The surface this binder covers is one face of a helix, together with the strand and loops beside it, on a RusA family crossover junction endodeoxyribonuclease from Bacillota. The binder, a 94-residue minibinder, meets it mainly with its first and third helices.

Target sequence: MADYAKIVVPGTPISKSNFKMVSKSGRFFLPRDSGSYSDRYANYEAAIALHSRNQNPGVVFTGALIAILKVFYKSEKRHPDTNNITKSIFDGVEKSGIIVNDAQITRLVIEEYFDKENPRFELELYPEHLFAMDFRVLRREEPLRKKNYEPPSNRKGELKKVKEMGKPPKKEAPASTGKICSVCQKPLAPGNYISGNGGTTLICKGCFAKLY

Starting binder: NAFMELFAAYFELSEFARKSGGDDSEEAKKEFRRLARRLSRALKRFKRAAEANKNDDDDDDEGEFLDDNLKFMFKQLKTLMGPELFKELLKILQ

Computed backbone of the complex, before any changes:
Amino acid sequence: MADYAKIVVPGTPISKSNFKMVSKSGRFFLPRDSGSYSDRYANYEAAIALHSRNQNPGVVFTGALIAILKVFYKSEKRHPDTNNITKSIFDGVEKSGIIVNDAQITRLVIEEYFDKENPRFELELYPEHLFAMDFRVLRREEPLRKKNYEPPSNRKGELKKVKEMGKPPKKEAPASTGKICSVCQKPLAPGNYISGNGGTTLICKGCFAKLY
Amino acid sequence: NAFMELFAAYFELSEFARKSGGDDSEEAKKEFRRLARRLSRALKRFKRAAEANKNDDDDDDEGEFLDDNLKFMFKQLKTLMGPELFKELLKILQ
């Protein structure tokens, strides 16, 4: 169909997030195996751009877009967090010239799949002025087997020590702010936290002190 | 780098197949051979680079990514060219 794009890129997606270290002298350098990893991200981004352009020659979208992204990982056990790879994918698609700016993506649907033999992502882009998305979430008649997730394997994450998620709030703060520390997940008292990322990340002073 | 050279050669050959797939002229045949030899050289350089990196036992994920891309590229080329032109490509790549 000439007025939408479909993009298929082979390989397991990778994220940009694990790429810089700061030396004792303050210089930035890549991780210990840095040449290989930094090349991998650059190569992946280039592969996205080239496959996208090769599959959609002459296609350019300048308006708002609906994006449907399906990611097929090789293994259920070991893969990047799908939310962390979207930046890599749309950076590559932007470099292809199919889109001008990733801000054009006004609606994004992301789904995870597994395909041991053919890891990849599949992306569909639909101009909003030509297409509408209509969907519903339906209750199943019979529940599927529940898959429970656990905190990331990152040992620096504070969530790995939470033995009981949803622990009852036994602590009663006289003036709860309704805000929660992004690190330890404890309620924040007024004036006893640090705000970061433009106010979207809140860290209690105790957790902040442990960072440095 | 060798990977980017491989991609560039693949992209130009794909463009040729779309634009000139049915063109039997001597000019088209000459251009096809030029592009196929470019791909052959890029593939040889890529193979050499991959062999040089095998001394690092921990590059399995990168090798897998590269193999997935090669498989995908050749499937795409076969689709774009059709079986006869793709057979000619394979002869040049040997």
């Amino acid at each position: 169909m000439a007025d939408y794009a479909k993009i298929v890129v082979p390989g397991t997606p990778i994220s940009k997030s694990n790429f810089k270290m700061v030396s004792k002298s303050g210089r930035f350098f890549l991780p210990r195996d840095s040449g290989s990893y930094s090349d991998r991200y650059a190569n992946y981004e280039a592969a996205i751009a080239l496959h996208s352009r090769n599959q959609n020659p002459g296609v350019v979208f300048t308006g708002a877009l609906i994006a449907i992204l399906k990611v097929f990982y090789k293994s259920e056990k070991r893969h990047p967090d799908t939310n962390n790879i979207t930046k890599s994918i749309f950076d590559g698609v932007e470099k292809s010239g199919i889109i001008v700016n990733d801000a054009q993506i006004t609606r994004l649907v992301i789904e995870e799949y597994f395909d041991k033999e053919n890891p990849r992502f599949e992306l569909e882009l639909y101009p909003e002025h030509l297409f509408a998305m209509d969907f519903r979430v339906l209750r199943r008649e019979e529940p599927l087997r529940k898959k429970n997730y656990e905190p990331p394997s990152n040992r620096k994450g504070e969530l790995k020590k939470v033995k009981e998620m949803g622990k009852p709030p036994k602590k009663e703060a006289p003036a709860s702010t309704g805000k929660i520390c992004s690190v330890c997940q404890k309620p924040l008292a007024p004036g006893n936290y640090i705000s970061g990322n433009g106010g979207t990340t809140l860290i209690c002073k105790g957790c902040f002190a442990k960072l440095y | 780098n060798a990977f980017m050279e491989l991609f560039a050669a693949y992209f130009e050959l794909s463009e040729f197949a779309r634009k000139s797939g049915g063109d039997d002229s001597e000019e088209a045949k000459k251009e096809f051979r030029r592009l196929a030899r470019r791909l052959s050289r890029a593939l040889k350089r890529f193979k050499r680079a991959a062999e040089a990196n095998k001394n690092d036992d921990d590059d399995d994920d990168e090798g897998e990514f590269l193999d997935d891309n090669l498989k995908f590229m050749f499937k795409q080329l076969k689709t774009l060219m059709g079986p006869e032109l793709f057979k000619e490509l394979l002869k040049i790549l040997q």

Every structure and every effect on binding here comes from computation, not from experiment. Each step mutates the running best, initially the starting binder.

## Step 1: Asp68

What happens if we lengthen an acid on the binder's third helix, changing Asp68 to Glu?

Result: The mutation is predicted to be neutral. Asp68 only grazes the target's Pro10, Gly11 and Pro119. Glutamate settles against Pro119, to no evident advantage, so we keep the starting binder.

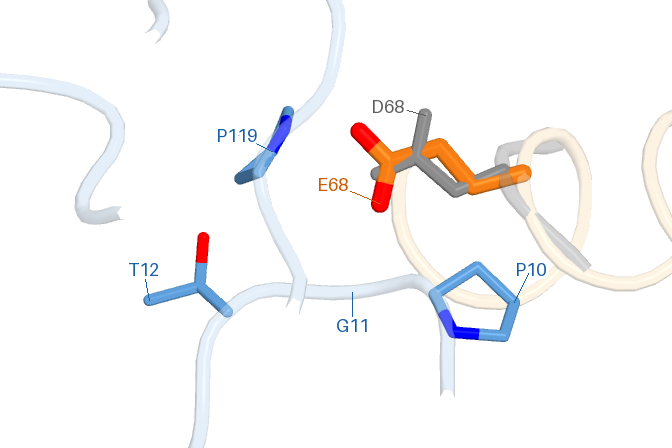
Asp68 to Glu, with the old side chain gray, the new one orange and target residues Pro10, Gly11, Thr12 and Pro119 blue. The close-ups each come from a single predicted structure, whose polar contacts are dashed; the description keeps to bonds found in a majority of the models.

## Step 2: Glu62

What about removing a charge, with Glu62 to Leu?

Result: Leucine is predicted to be tolerated, without gain, and is not kept. Both side chains rest against the target's Arg40, suggesting that this contact does not need a negative charge.

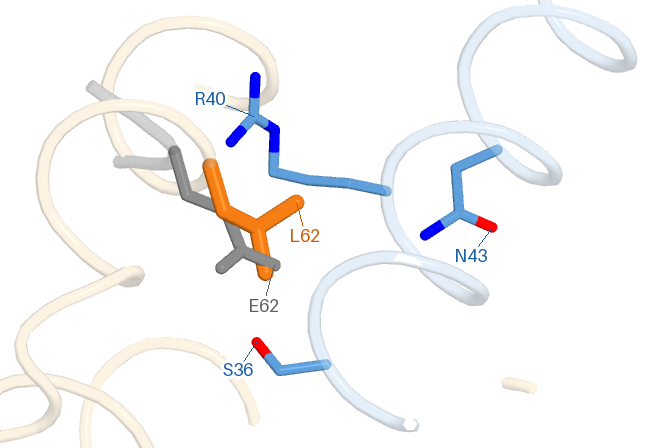
Glu62 to Leu beside target residues Ser36, Arg40 and Asn43.

## Step 3: Phe72

How does a smaller hydrophobic residue fare if we change Phe72 to Leu?

Result: This is predicted to be deleterious, and Phe72 stays. Its ring spans the target's Val8, Pro10 and His51, bridging strand and helix. Leucine loses Val8, probably for lack of reach, and a new contact between binder Phe65 and target Pro10 does not compensate.

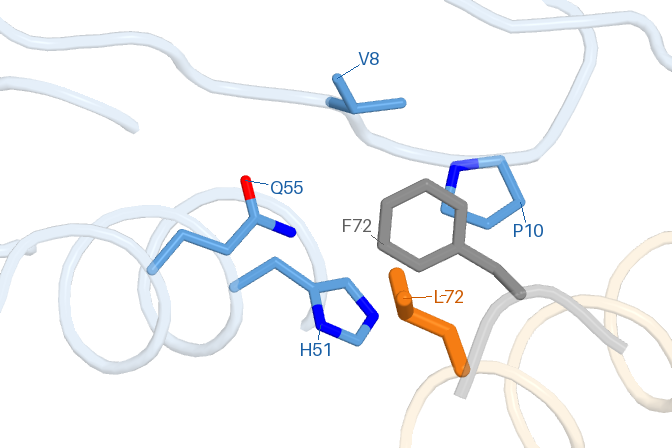
Phe72 to Leu near target residues Val8, Pro10, His51 and Gln55.

## Step 4: Tyr10

Turning to the first helix, what would you expect from Tyr10 to Glu?

Result: The mutation is predicted to be severely damaging and is discarded. Tyr10 hydrogen-bonds to the target's Asn54, whereas the variant cannot be placed reliably on the target. A shorter, charged side chain may be unable to replace the ring and its hydroxyl.

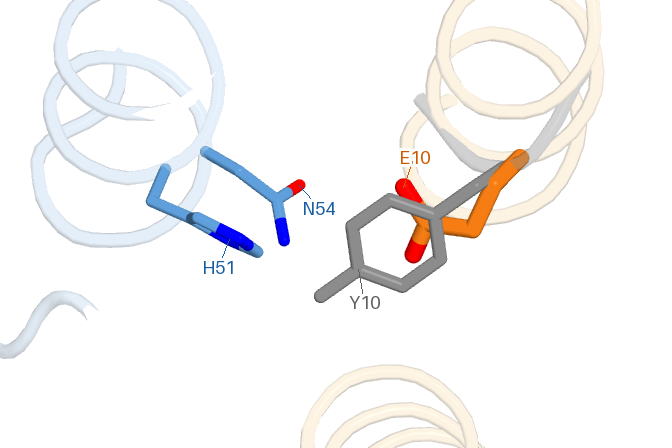
Tyr10 to Glu, laid onto the earlier pose, with target residues His51 and Asn54.

## Step 5: Phe72

What does a polar amide do, with Phe72 to Gln?

Result: Glutamine is predicted to be strongly deleterious, so we drop it. Where phenylalanine lies against the target's Val8, Pro10 and His51, no dependable arrangement now emerges. An amide presumably suits this largely nonpolar patch less well than leucine does.

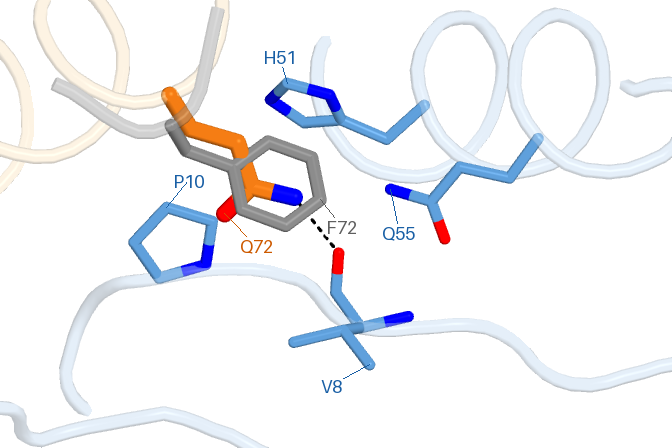
Phe72 to Gln with target residues Val8, Pro10, His51 and Gln55.

## Step 6: Asn69

How much does one methylene matter in Asn69 to Gln?

Result: The extension is predicted to be beneficial and gives a new running best. Gln69 keeps asparagine's hydrogen bond to the target's His51 and adds one to the backbone of Pro10, apparently thanks to its longer reach. Elsewhere, binder Asp57 gains contact with target Ser23 and Ser25, and binder Asp68 with target Gly11.

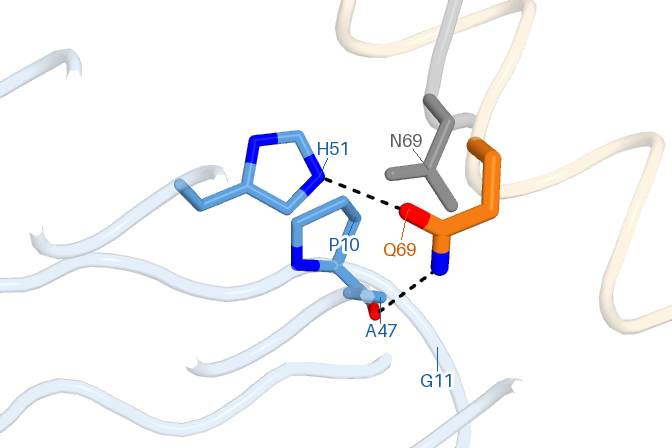
Asn69 to Gln among target residues Pro10, Gly11, Ala47 and His51.

## Step 7: Arg18, Asp68 and Met73

What follows from combining Arg18 to Glu, Asp68 to Gln and Met73 to Ala?

Result: The set is predicted to be highly damaging and is set aside. Gln68 retains the target's Gly11 and Pro119 and adds hydrogen bonds to Thr12. However, the binder shifts, its residue 18 loses a glancing contact with target Asn54, and its Asp57 loses a hydrogen bond to target Ser23. No single mutation can be blamed.

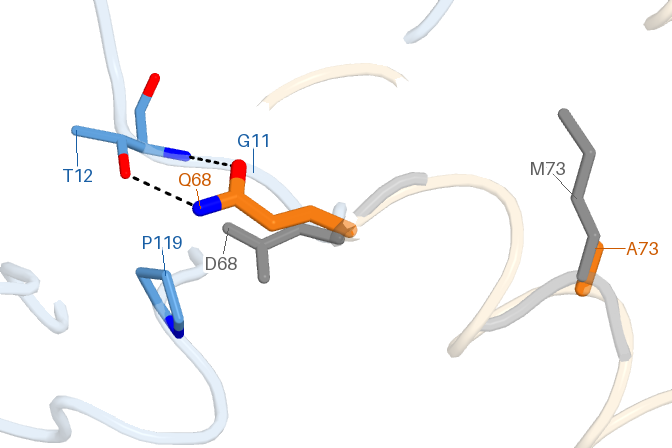
Asp68 to Gln and Met73 to Ala, with the old binder laid onto the new pose and target residues Gly11, Thr12 and Pro119.

## Step 8: Phe65

What if we enlarge a ring, taking Phe65 to Trp?

Result: Tryptophan is predicted to be advantageous and joins Gln69 in the running best. Phe65 touches the target's Asn43 and Tyr44; Trp65 also reaches Gly11, Ile14 and Ala47. The broader indole probably fills the space between loop and helix more fully. The binder shifts, bringing its Phe11 against target Arg53 while its Asp57 leaves target Ser23.

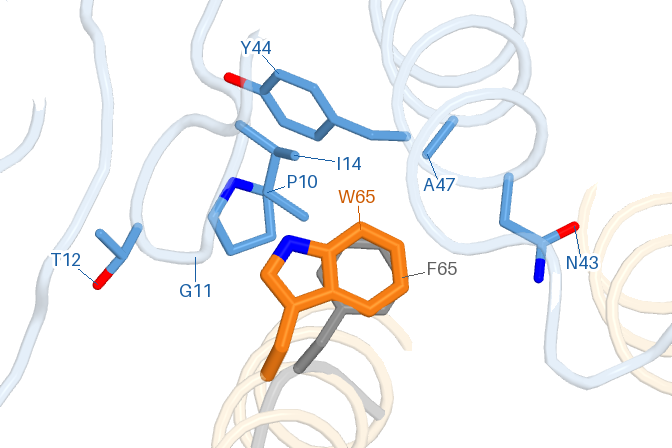
Phe65 to Trp amid target residues including Gly11, Ile14, Asn43, Tyr44 and Ala47.

## Step 9: Met73

What does Met73 to Ala do on its own?

Result: Alone, it is predicted to be deleterious, so methionine remains. Neither residue contacts the target steadily, leaving no direct explanation. The binder moves and its Phe7 loses target Ala47, so methionine may help position its neighbours.

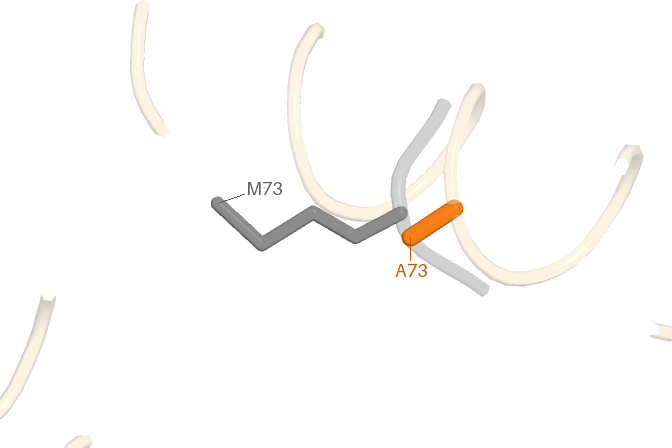
Met73 to Ala, with no target residue close enough to draw.

## Step 10: Tyr10, Asn53 and Phe72

How do Tyr10 to Leu, Asn53 to Asp and Phe72 to Tyr fare together?

Result: This combination is predicted to be strongly deleterious and is not retained. Leu10 cannot form tyrosine's hydrogen bond to target Asn54, and Tyr72 loses target Val8. As the binder shifts, its Asp53 trades contact with target Tyr37 for a salt bridge to Arg40. The losses seem to outweigh the gains, though their shares cannot be separated.

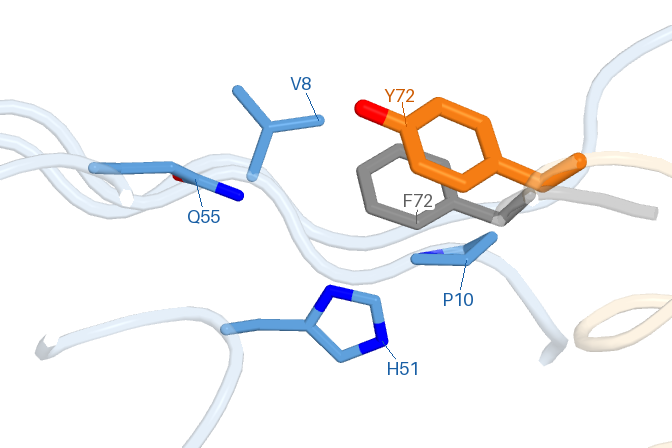
Phe72 to Tyr beside target residues Val8, Pro10, His51 and Gln55.

## Step 11: Glu62, Leu66 and Gln69

And Glu62 to Lys, Leu66 to Phe and Gln69 to Glu, all on the third helix?

Result: The trio is predicted to be very damaging, and the running best stands. The original residues contact the target's Arg40, Tyr37, and Pro10 with His51, respectively; the variant has no trustworthy placement. Lysine may repel Arg40, and glutamate cannot donate glutamine's hydrogen bond to the backbone, but neither effect is isolated.

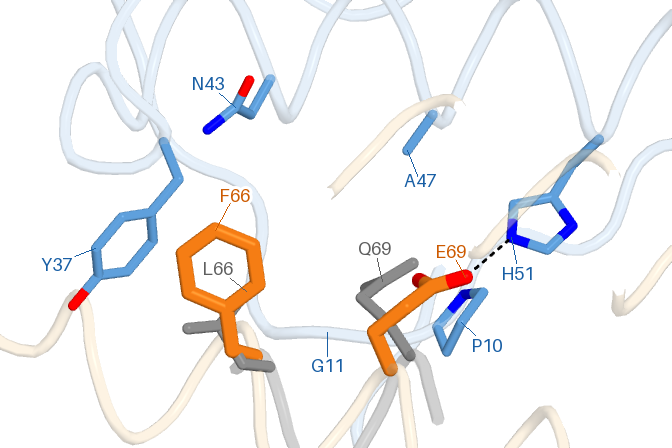
Gln69 to Glu and Leu66 to Phe with target residues including Pro10, Tyr37 and His51.

## Step 12: Phe72

Where does a small side chain take us, with Phe72 to Ser?

Result: Serine is predicted to be severely deleterious and is rejected. The binder's position becomes uncertain. Serine is probably too short and polar to cover the target's Val8, Pro10 and His51 as phenylalanine does.

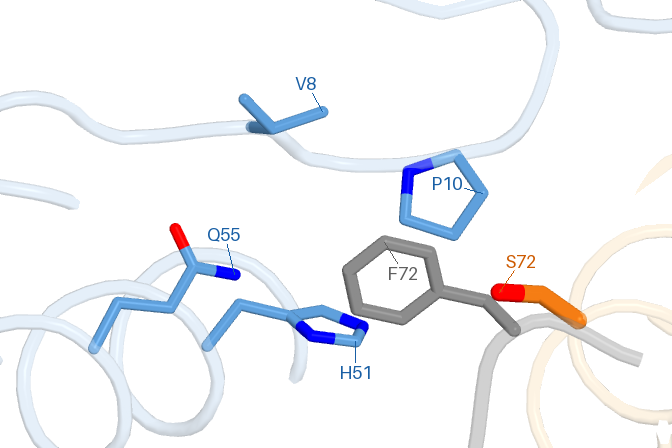
Phe72 to Ser near target residues Val8, Pro10, His51 and Gln55.

## Step 13: Phe7, Glu27 and Asp57

What is your guess for Phe7 to Leu, Glu27 to Ala and Asp57 to Glu?

Result: The net effect is predicted to be neutral, leaving the running best unchanged. In a shifted pose, Leu7 keeps the target's Ala47 and Leu50 and exchanges His51 for Ala46, perhaps an even trade. Binder residue 27 has no lasting contact either way, and residue 57 loses only a brush with target Lys24.

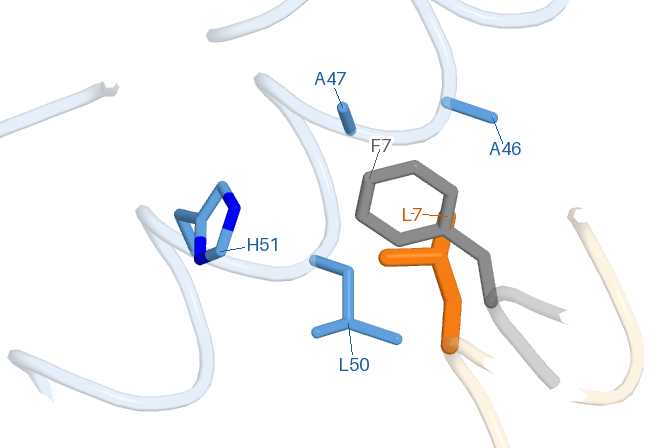
Phe7 to Leu against target residues Ala46, Ala47, Leu50 and His51.

## Step 14: Phe72

How does a different aromatic ring behave, with Phe72 to His?

Result: Histidine is predicted to be highly damaging and is not adopted. It keeps the target's Pro10 but loses Val8 and His51. The binder moves, breaking hydrogen bonds from its Tyr10 and Arg18 to target Asn54. Aromaticity alone seems insufficient when the ring is smaller and more polar.

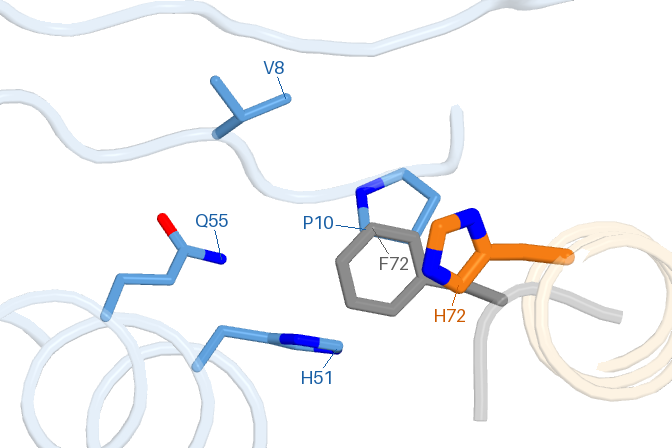
Phe72 to His with target residues Val8, Pro10, His51 and Gln55.

## Step 15: Ala49

On the second helix, what comes of Ala49 to Val?

Result: Valine is predicted to be tolerated but no better, so alanine stays. Ala49 only skims the target's Tyr37, and valine makes no consistent contact, suggesting a peripheral position.

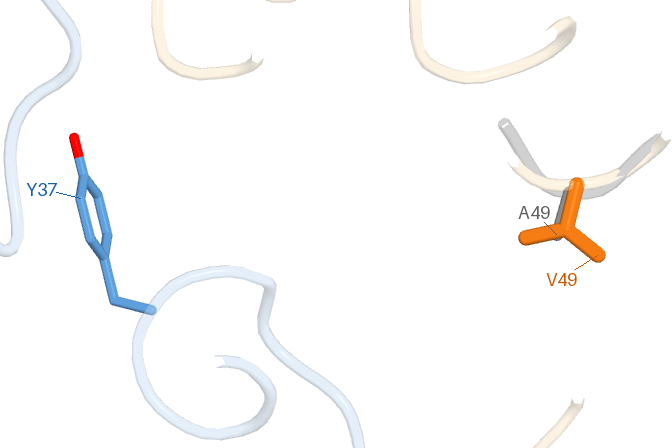
Ala49 to Val near target residue Tyr37.

## Step 16: Met4, Phe7 and Leu66

What happens with Met4 to Arg, Phe7 to Leu and Leu66 to Gln?

Result: The combination is predicted to be strongly beneficial and becomes the running best. Arg4 preserves methionine's contact with target Ala46 and adds a hydrogen bond to the backbone of Ala42. Leu7 again exchanges target His51 for Ala46, while Gln66 gives up target Tyr37. The binder shifts, setting its Tyr10 and Phe11 against target Leu50 and pairing its Asp61 with target Lys20 in a salt bridge. A better-seated first helix may explain the gain, but no mutation can take sole credit.

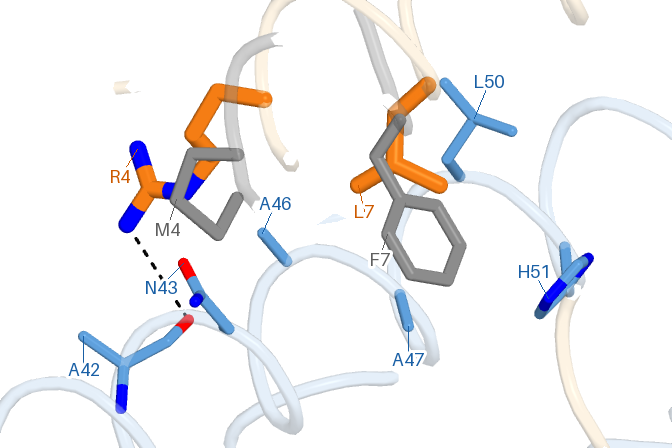
Phe7 to Leu and Met4 to Arg along target residues including Ala42, Ala46, Ala47 and Leu50.

## What this target wants

The best design overall, predicted to bind far better than the start, carries Met4 to Arg, Phe7 to Leu, Phe65 to Trp, Leu66 to Gln and Asn69 to Gln.

Final binder: NAFRELLAAYFELSEFARKSGGDDSEEAKKEFRRLARRLSRALKRFKRAAEANKNDDDDDDEGEWQDDQLKFMFKQLKTLMGPELFKELLKILQ

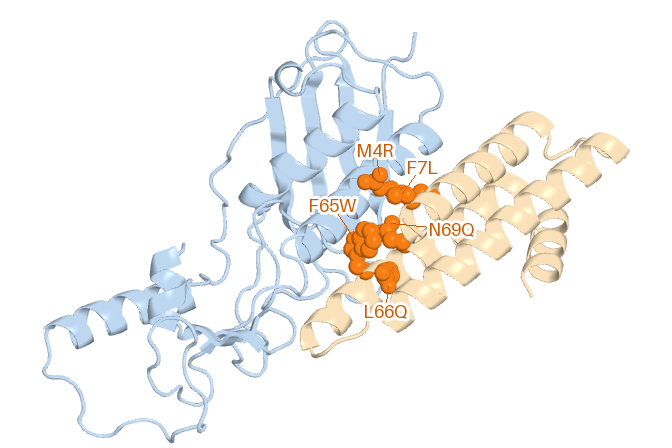
The final complex, with the target pale blue, the binder pale orange and the mutated side chains as orange spheres.

On the binder's third helix, the predictions favor side chains that link the target's helix to its neighbouring strand and loop: a broad tryptophan at 65, a glutamine at 69 that bonds to both Pro10 and His51 of the target, and phenylalanine at 72 over target Val8, Pro10 and His51. They also prefer methionine to alanine at 73.

On the first helix, they favor hydrophobic packing from positions 3, 7 and 11 around target Ala47 and Leu50, with Tyr10 and Arg18 hydrogen-bonding to target Asn54. The binder's Arg4, Leu7 and Gln66 are supported as a set.

The predictions argue against smaller or more polar residues at binder position 72 and against an acid at 10. Positions 49, 62 and 68 each accept the single mutation tried, but gain nothing from it.